# Nanobody substitutions against an HMA domain

The target is an HMA domain-containing protein from Paracholeplasma, and the sequence shown may be a single domain of it. The binder is a nanobody (VHH) of 115 residues.

Target sequence: MFLSIYRIKGIHCGSCISRIEKKALSLGAYKASFDIKEMILKVYYEEVIDNQLFVEEVKSMNYQIDFLASYDEDEIT

Starting nanobody: EVQLVESGGGLVQAGESLRLSCAASGSLSKYPEVGWYRQPPGKQREGVAAIFVGGVTYYAESVKGRFAISKANAKNTVYLQMNSLRPEDTAVYYCKVSRRAIDYWGQGTQVTVSS

The predicted pose of the binder on its target:
Amino acid sequence: MFLSIYRIKGIHCGSCISRIEKKALSLGAYKASFDIKEMILKVYYEEVIDNQLFVEEVKSMNYQIDFLASYDEDEIT
Amino acid sequence: EVQLVESGGGLVQAGESLRLSCAASGSLSKYPEVGWYRQPPGKQREGVAAIFVGGVTYYAESVKGRFAISKANAKNTVYLQMNSLRPEDTAVYYCKVSRRAIDYWGQGTQVTVSS
Repeated sequence: MFLSIYRIKGIHCGSCISRIEKKALSLGAYKASFDIKEMILKVYYEEVIDNQLFVEEVKSMNYQIDFLASYDEDEIT
Repeated sequence: EVQLVESGGGLVQAGESLRLSCAASGSLSKYPEVGWYRQPPGKQREGVAAIFVGGVTYYAESVKGRFAISKANAKNTVYLQMNSLRPEDTAVYYCKVSRRAIDYWGQGTQVTVSS
């Protein structure tokens, strides 16, 4: 069980959020959600995903995104 | 299940500081996200600050430069240092921990900032 977090700017509508979440799911995530005023995206996945590819695809949709961190939640003790 | 108890709220004047504490009943080190939320009177709960494992922090734009989140794993406690308080910071403040997309919330502590 893995969690990646990103900062995203420029999201102002639900359809924009949905498109980004669907992109995360297409890359292997099982859940994606915005938290804290639509500036932090959390992506949950069972297998490691290509975070750089995800970032590049979101940038191609004309959003600013920065990868902040990734965690293996099963190895946090 | 972890239990969270906030403390340190109260009535203060604008420009003053408060430090909130959130004591956890178990180890905080297993939660990748620990954060503070607030609910202003008559409004929806909103995010204030978060700290992720490894020390990555996040702040709402309205509190950047004034608030600081920190975590003491040895004490199973997370803190919110609130400086330069404003009347619009008046709210019930909640701490939250999250793991595997499950959230655990405290009961909240009232912060009231008078002008």

All structures and binding outcomes here are computed predictions, and none comes from an experiment. The starting design does not settle into any reliable position on the target, so at first there are no contacts to reason from.

Each step makes one substitution in the parent, which is the best design so far. Residues are numbered sequentially along each chain, without an antibody numbering scheme.

## Step 1: Thr57 to Tyr

Problem. What happens when binder Thr57, in CDR2, becomes Tyr?

Solution. The predicted effect is negative, and the starting design remains the parent. Tyrosine puts a large ring in place of a small, branched side chain. Neither version has a dependable placement on the target, so contacts cannot explain the difference.

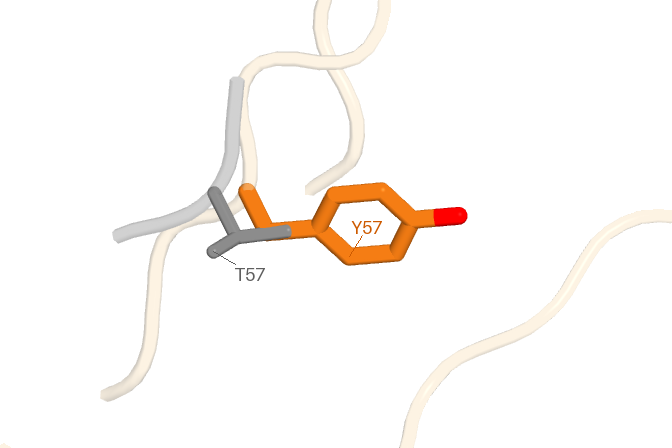
Thr57 to Tyr, with the old side chain gray and the new one orange; target residues, blue in the close-ups, are too distant to be drawn here. Here and below, any dashes link polar atoms that lie close in one sampled model; the text follows the consensus of the predictions, so the two can differ.

## Step 2: Phe52 to Ile

Problem. How does the design fare with Ile in place of binder Phe52, in CDR2?

Solution. The modelled interaction gets weaker, so Phe52 stays. Both residues are hydrophobic, which suggests that the size or flat shape of the ring matters. This is tentative, because the binding position is uncertain before and after.

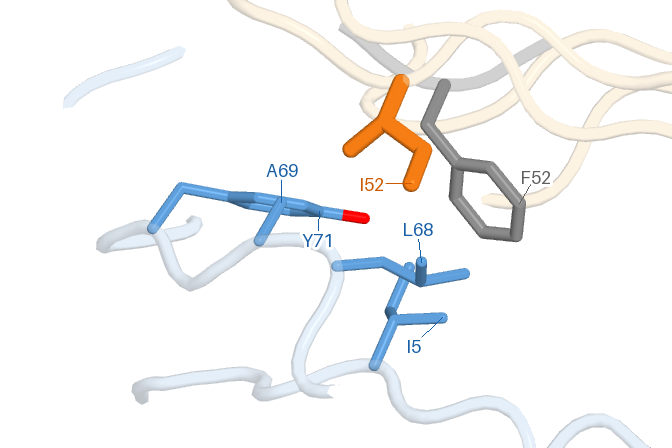
Phe52 to Ile, with target Ile5, Leu68, Ala69 and Tyr71.

## Step 3: Gly54 to Asp

Problem. Binder Gly54, in CDR2, becomes Asp. What follows?

Solution. This is a predicted gain, and the variant becomes the parent. The nanobody now takes up a well-defined position, in which Asp54 lies against target Tyr71 and hydrogen-bonds to it. Glycine has no side chain to offer, whereas a short carboxylate is a good partner for a tyrosine hydroxyl. The pairing plausibly helps anchor CDR2.

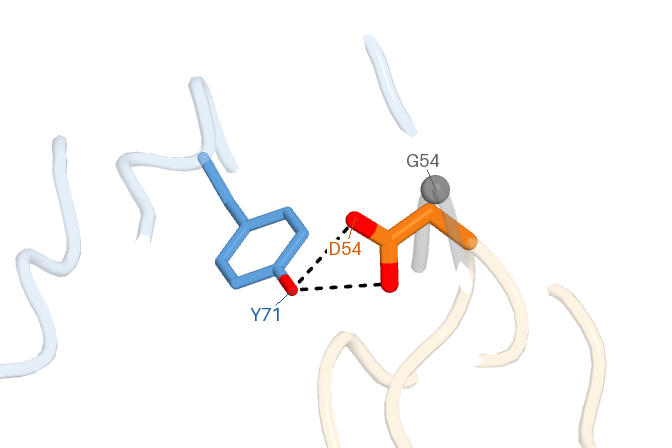
Gly54 to Asp, with target Tyr71.

## Step 4: Glu33 to Pro

Problem. What does Pro do in place of binder Glu33, in CDR1?

Solution. It is predicted to destabilize the complex greatly, and Glu33 is retained. The glutamate rests against target Lys42 and forms a salt bridge with it. With proline, the nanobody has no reliable placement. Losing the charge pair probably contributes, and a rigid proline directly after binder Pro32 may also distort the loop.

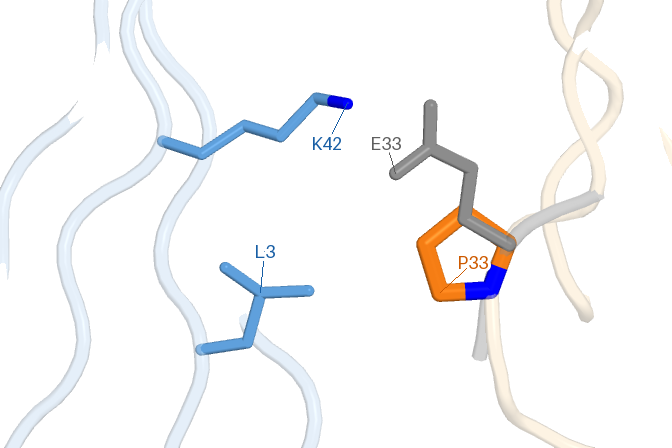
Glu33 to Pro, with the variant laid onto the parent's pose beside target Leu3 and Lys42.

## Step 5: Val53 to Ala

Problem. Binder Val53, in CDR2, is shortened to Ala. How does the complex respond?

Solution. The result is a large predicted loss, so the parent is unchanged. Val53 nestles against target Tyr71 and Ile76, while the alanine variant lacks a settled binding position. A lone methyl group is probably too small to cover this nonpolar patch.

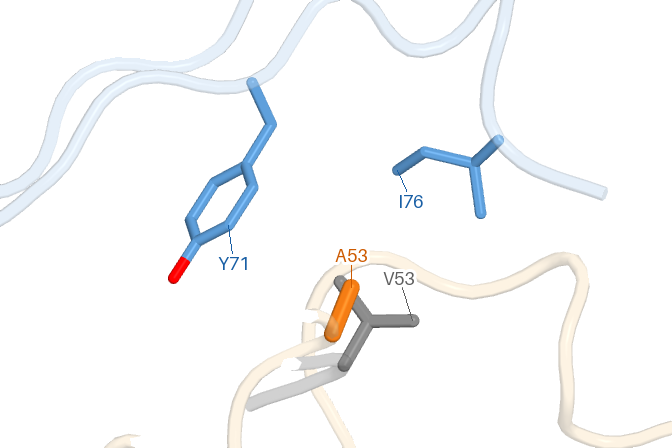
Val53 to Ala, with target Tyr71 and Ile76.

## Step 6: Lys30 to Val

Problem. What is the effect of changing binder Lys30, in CDR1, to Val?

Solution. Predicted binding is about the same, and Lys30 stays. Either side chain only grazes target Ile76 and Thr77. Since a long, charged residue and a short, nonpolar one do equally well, this position seems to contribute little.

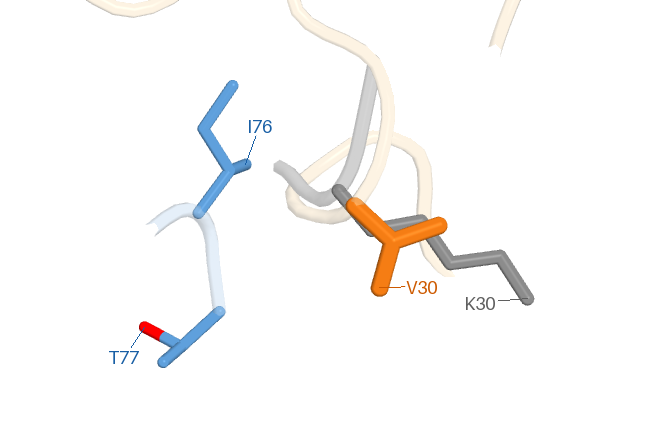
Lys30 to Val, with target Ile76 and Thr77.

## Step 7: Tyr58 to Arg

Problem. How does Arg compare with Tyr at binder position 58, in CDR2?

Solution. The modelled interaction weakens, and the substitution is dropped. Tyr58 leans on target Ile40 and Leu68, but with arginine the nanobody's placement becomes uncertain. Those hydrophobic side chains offer nothing to pair with a positive charge, which may account for the result.

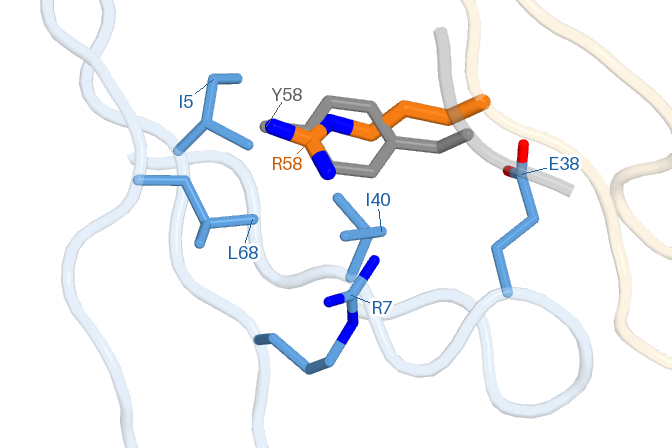
Tyr58 to Arg, with target Ile5, Arg7, Glu38, Ile40 and Leu68.

## Step 8: Arg100 to Glu

Problem. Binder Arg100, in CDR3, becomes Glu. What does the charge reversal do?

Solution. The predicted effect is strongly negative, and the parent keeps Arg100. The arginine lies against target Met1 and forms a salt bridge with target Asp74, and a backbone hydrogen bond links it to target Glu73. The glutamate variant has no dependable pose. Its negative charge is probably repelled by this acidic loop.

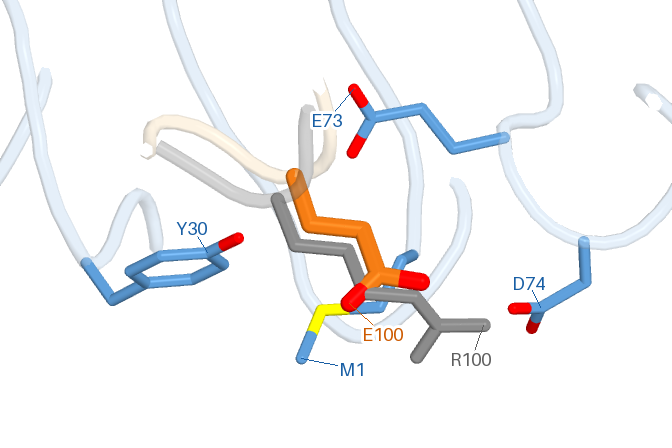
Arg100 to Glu, with the variant laid onto the parent's pose beside target Met1, Tyr30, Glu73 and Asp74.

## Step 9: Tyr31 to Phe

Problem. What happens when binder Tyr31, in CDR1, becomes Phe?

Solution. The modelled interaction hardly changes, so Tyr31 remains. Both rings just brush target Ile76. The hydroxyl, which is all that distinguishes them, appears to be dispensable.

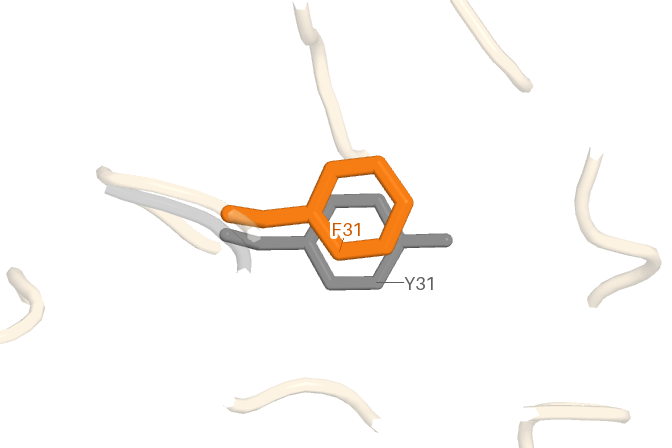
Tyr31 to Phe, with no target residue near enough to be drawn.

## Step 10: Pro32 to Arg

Problem. How does the design respond to Arg in place of binder Pro32, in CDR1?

Solution. A large predicted loss follows, and Pro32 is kept. The proline tucks among target Leu3, Tyr71, Glu73 and Ile76. With arginine, the binding position is no longer well defined. A long, charged chain probably fits poorly in this mostly nonpolar space, and the loop also gives up proline's rigidity.

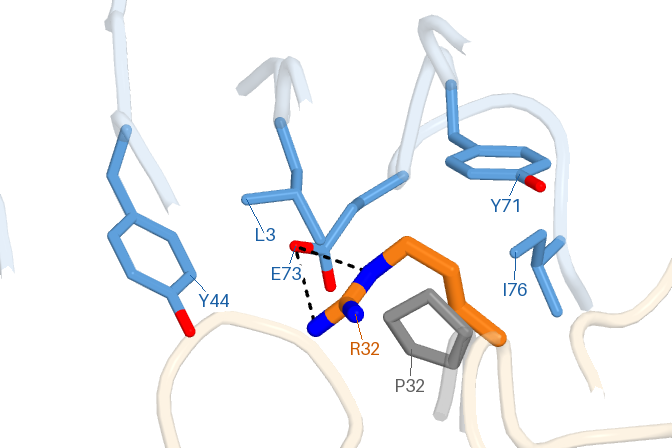
Pro32 to Arg, with target Leu3, Tyr44, Tyr71, Glu73 and Ile76.

## Step 11: Ala101 to Tyr

Problem. Binder Ala101, in CDR3, is enlarged to Tyr. What is the result?

Solution. The predicted effect is neutral, and Ala101 stays. Alanine contacts target Tyr30, Lys31 and Tyr44, with a backbone hydrogen bond to that lysine. Tyrosine instead meets target Met1, Tyr30 and Glu46, hydrogen-bonding to the glutamate, while binder Arg100 gains a backbone hydrogen bond to target Tyr30. The new contacts seem merely to compensate for the old ones.

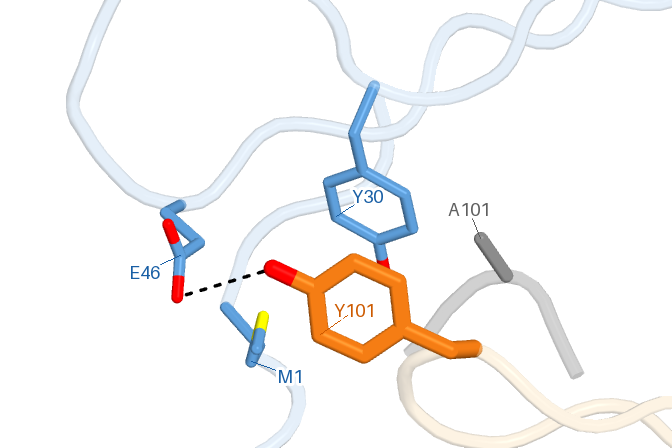
Ala101 to Tyr, with the parent laid onto the new pose beside target Met1, Tyr30 and Glu46.

## Step 12: Tyr31 to Leu

Problem. What does Leu do in place of binder Tyr31, in CDR1?

Solution. It is predicted to destabilize the complex and is not carried forward. The leucine variant has no reliable placement, which tyrosine's faint contact with target Ile76 does little to explain. Because Phe is tolerated here, an aromatic ring may help support the shape of CDR1.

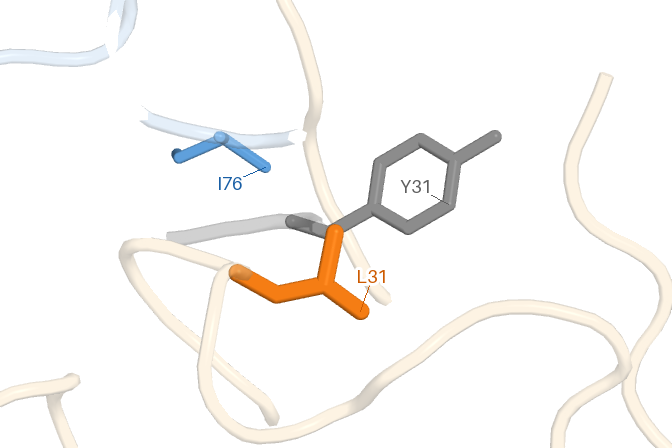
Tyr31 to Leu, with target Ile76.

## Step 13: Tyr58 to Val

Problem. How does the design fare when binder Tyr58, in CDR2, becomes Val?

Solution. The modelled interaction gets stronger, making this variant the parent. Valine keeps tyrosine's contact with target Ile40 and exchanges target Leu68 for Ile36. Set beside the arginine result, this suggests that the site prefers a compact, nonpolar residue.

The interface also shifts elsewhere. Binder Tyr37, in the framework, moves its hydrogen bond from target Lys42 to target Asp35 and now rests against that aspartate. Binder Gly47 loses a backbone hydrogen bond to target Asp35, binder Ala101 leaves target Tyr30, and binder Glu33 comes close to the like-charged Asp35. The predicted benefit probably reflects this whole readjustment.

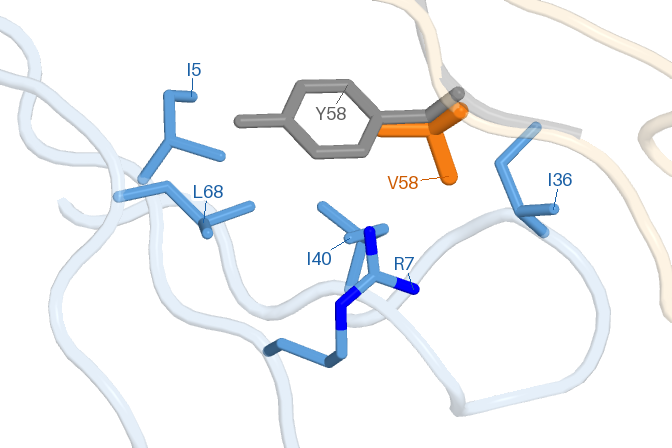
Tyr58 to Val, with target Ile5, Arg7, Ile36, Ile40 and Leu68.

## Step 14: Val56 to Ile

Problem. Binder Val56, in CDR2, becomes Ile. What does the extra carbon do?

Solution. It brings a predicted gain, and Ile56 passes into the parent. Valine only skims target Tyr71, whereas isoleucine sits against target Leu68. Binder Ala50 also comes into contact with target Ile36. The longer side chain likely reaches hydrophobic surface that has been uncovered since Tyr58 was replaced.

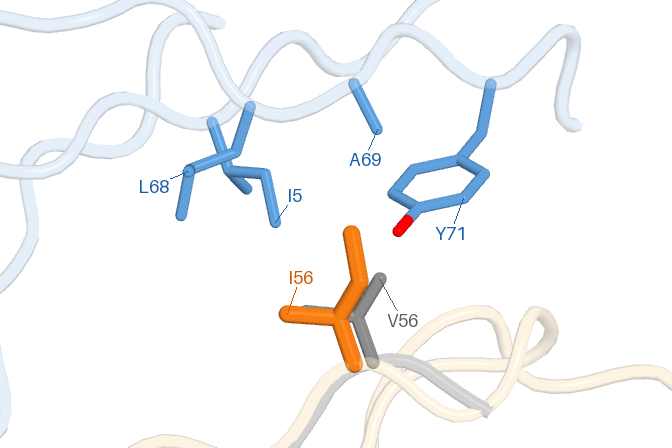
Val56 to Ile, with target Ile5, Leu68, Ala69 and Tyr71.

## Step 15: Thr57 to Ile

Problem. What follows from changing binder Thr57, in CDR2, to Ile?

Solution. There is no clear predicted change, so Thr57 is retained. Threonine has no consistent contact with the target, and isoleucine makes only a glancing one with target Arg7. Added hydrophobicity seems to have little to engage here, although both neighbouring residues lie in the interface.

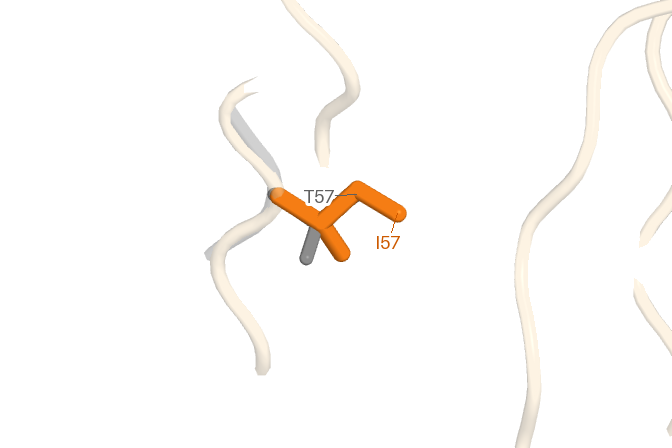
Thr57 to Ile, with no target residue close enough to be drawn.

## Step 16: Val34 to Gly

Problem. Binder Val34, in CDR1, becomes Gly. How does the complex respond?

Solution. The substitution is predicted to stabilize the complex, and it is carried forward. Neither residue steadily touches the target, so the effect appears to be indirect. Binder Glu33 gains a hydrogen bond to target Tyr44 and stops resting against target Lys42, though their salt bridge persists. Binder Tyr37 now meets target Ile36, and binder Val58 reaches target Met39. Glycine's small size or flexibility may let these residues settle into a better fit.

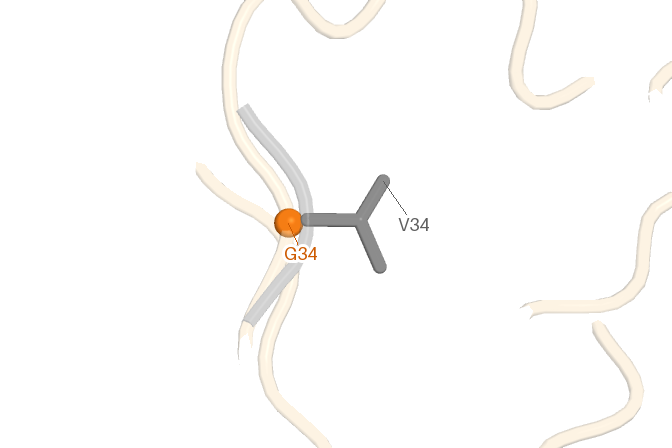
Val34 to Gly, with no target residue near enough to be shown.

## Step 17: Lys30 to Arg

Problem. How does Arg compare with Lys at binder position 30, in CDR1?

Solution. The predicted effect is negligible, and the parent stands. Like lysine and valine, arginine makes only marginal contact with target Ile76 and Thr77. Binder Glu33 is no longer close to the like charge of target Asp35, but this brings no evident benefit.

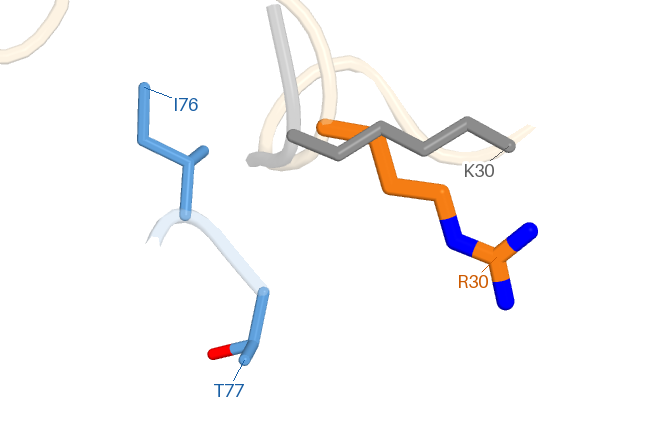
Lys30 to Arg, with target Ile76 and Thr77.

## Step 18: Glu33 to Gly

Problem. What happens when binder Glu33, in CDR1, becomes Gly?

Solution. This is a predicted loss, so Glu33 stays. Glycine has no steady contact with the target, giving up the salt bridge to target Lys42 and the hydrogen bond to target Tyr44. Binder Val58 also parts from target Met39, and binder Arg100 no longer lies against target Glu73. Since both flexible glycine and rigid proline do worse, the carboxylate itself seems valuable, despite the like charge of target Asp35 nearby.

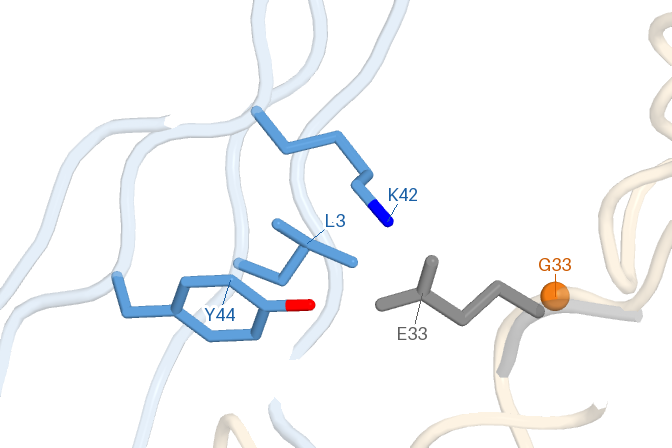
Glu33 to Gly, with target Leu3, Lys42 and Tyr44.

## Step 19: Arg100 to His

Problem. What does His do in place of binder Arg100, in CDR3?

Solution. The modelled interaction is about as strong as before, and Arg100 is kept. Histidine preserves the contacts with target Met1 and Glu73, including the backbone hydrogen bond, and replaces the salt bridge to target Asp74 with a hydrogen bond. Binder Glu33 returns to rest on target Lys42 and loses its bond to target Tyr44. Taken with the glutamate result, this suggests that a hydrogen-bond donor suffices at position 100, even without a full positive charge.

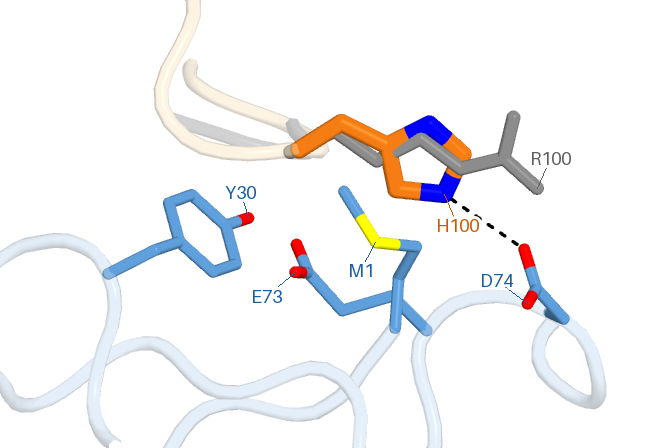
Arg100 to His, with target Met1, Tyr30, Glu73 and Asp74.

## The best design

The best design comes from step 16 and carries Gly54 to Asp, Tyr58 to Val, Val56 to Ile and Val34 to Gly. It shows a large predicted gain over the start, and its interface is modelled with confidence.

Final nanobody: EVQLVESGGGLVQAGESLRLSCAASGSLSKYPEGGWYRQPPGKQREGVAAIFVDGITVYAESVKGRFAISKANAKNTVYLQMNSLRPEDTAVYYCKVSRRAIDYWGQGTQVTVSS

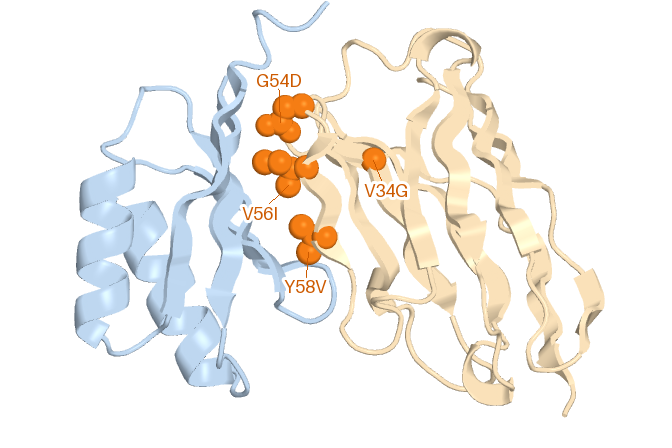
The whole final complex, with the target pale blue, the binder pale orange and the side chains that differ from the start as orange spheres.

## What this target wants from a binder

The predictions favor close-fitting nonpolar side chains over the target's strands and adjoining loops. Binder Phe52 covers target Ile5, Ile40 and Tyr71, while binder Pro32 and Val53 converge on target Ile76. Binder Ile56 reaches target Ile5 and Leu68, and the compact binder Val58 fits against target Ile36, Met39 and Ile40.

Around this core, they favor matched polar groups: binder Asp54 for target Tyr71, binder Glu33 for target Lys42 and Tyr44, and Arg or His at binder position 100 for target Asp74. Binder Tyr37 and Lys96 also pair with target Asp35, and binder Glu46 with target Lys37, although no step tests those residues.

Away from the main contacts, the predictions favor glycine at binder position 34 and an aromatic ring at 31. Positions 30 and 101 tolerate the substitutions tried, and 57 gains nothing from a larger residue. The changes to avoid in the binder are arginine at 32 or 58, a negative charge at 100, loss of the carboxylate at 33, and smaller side chains at 52 or 53.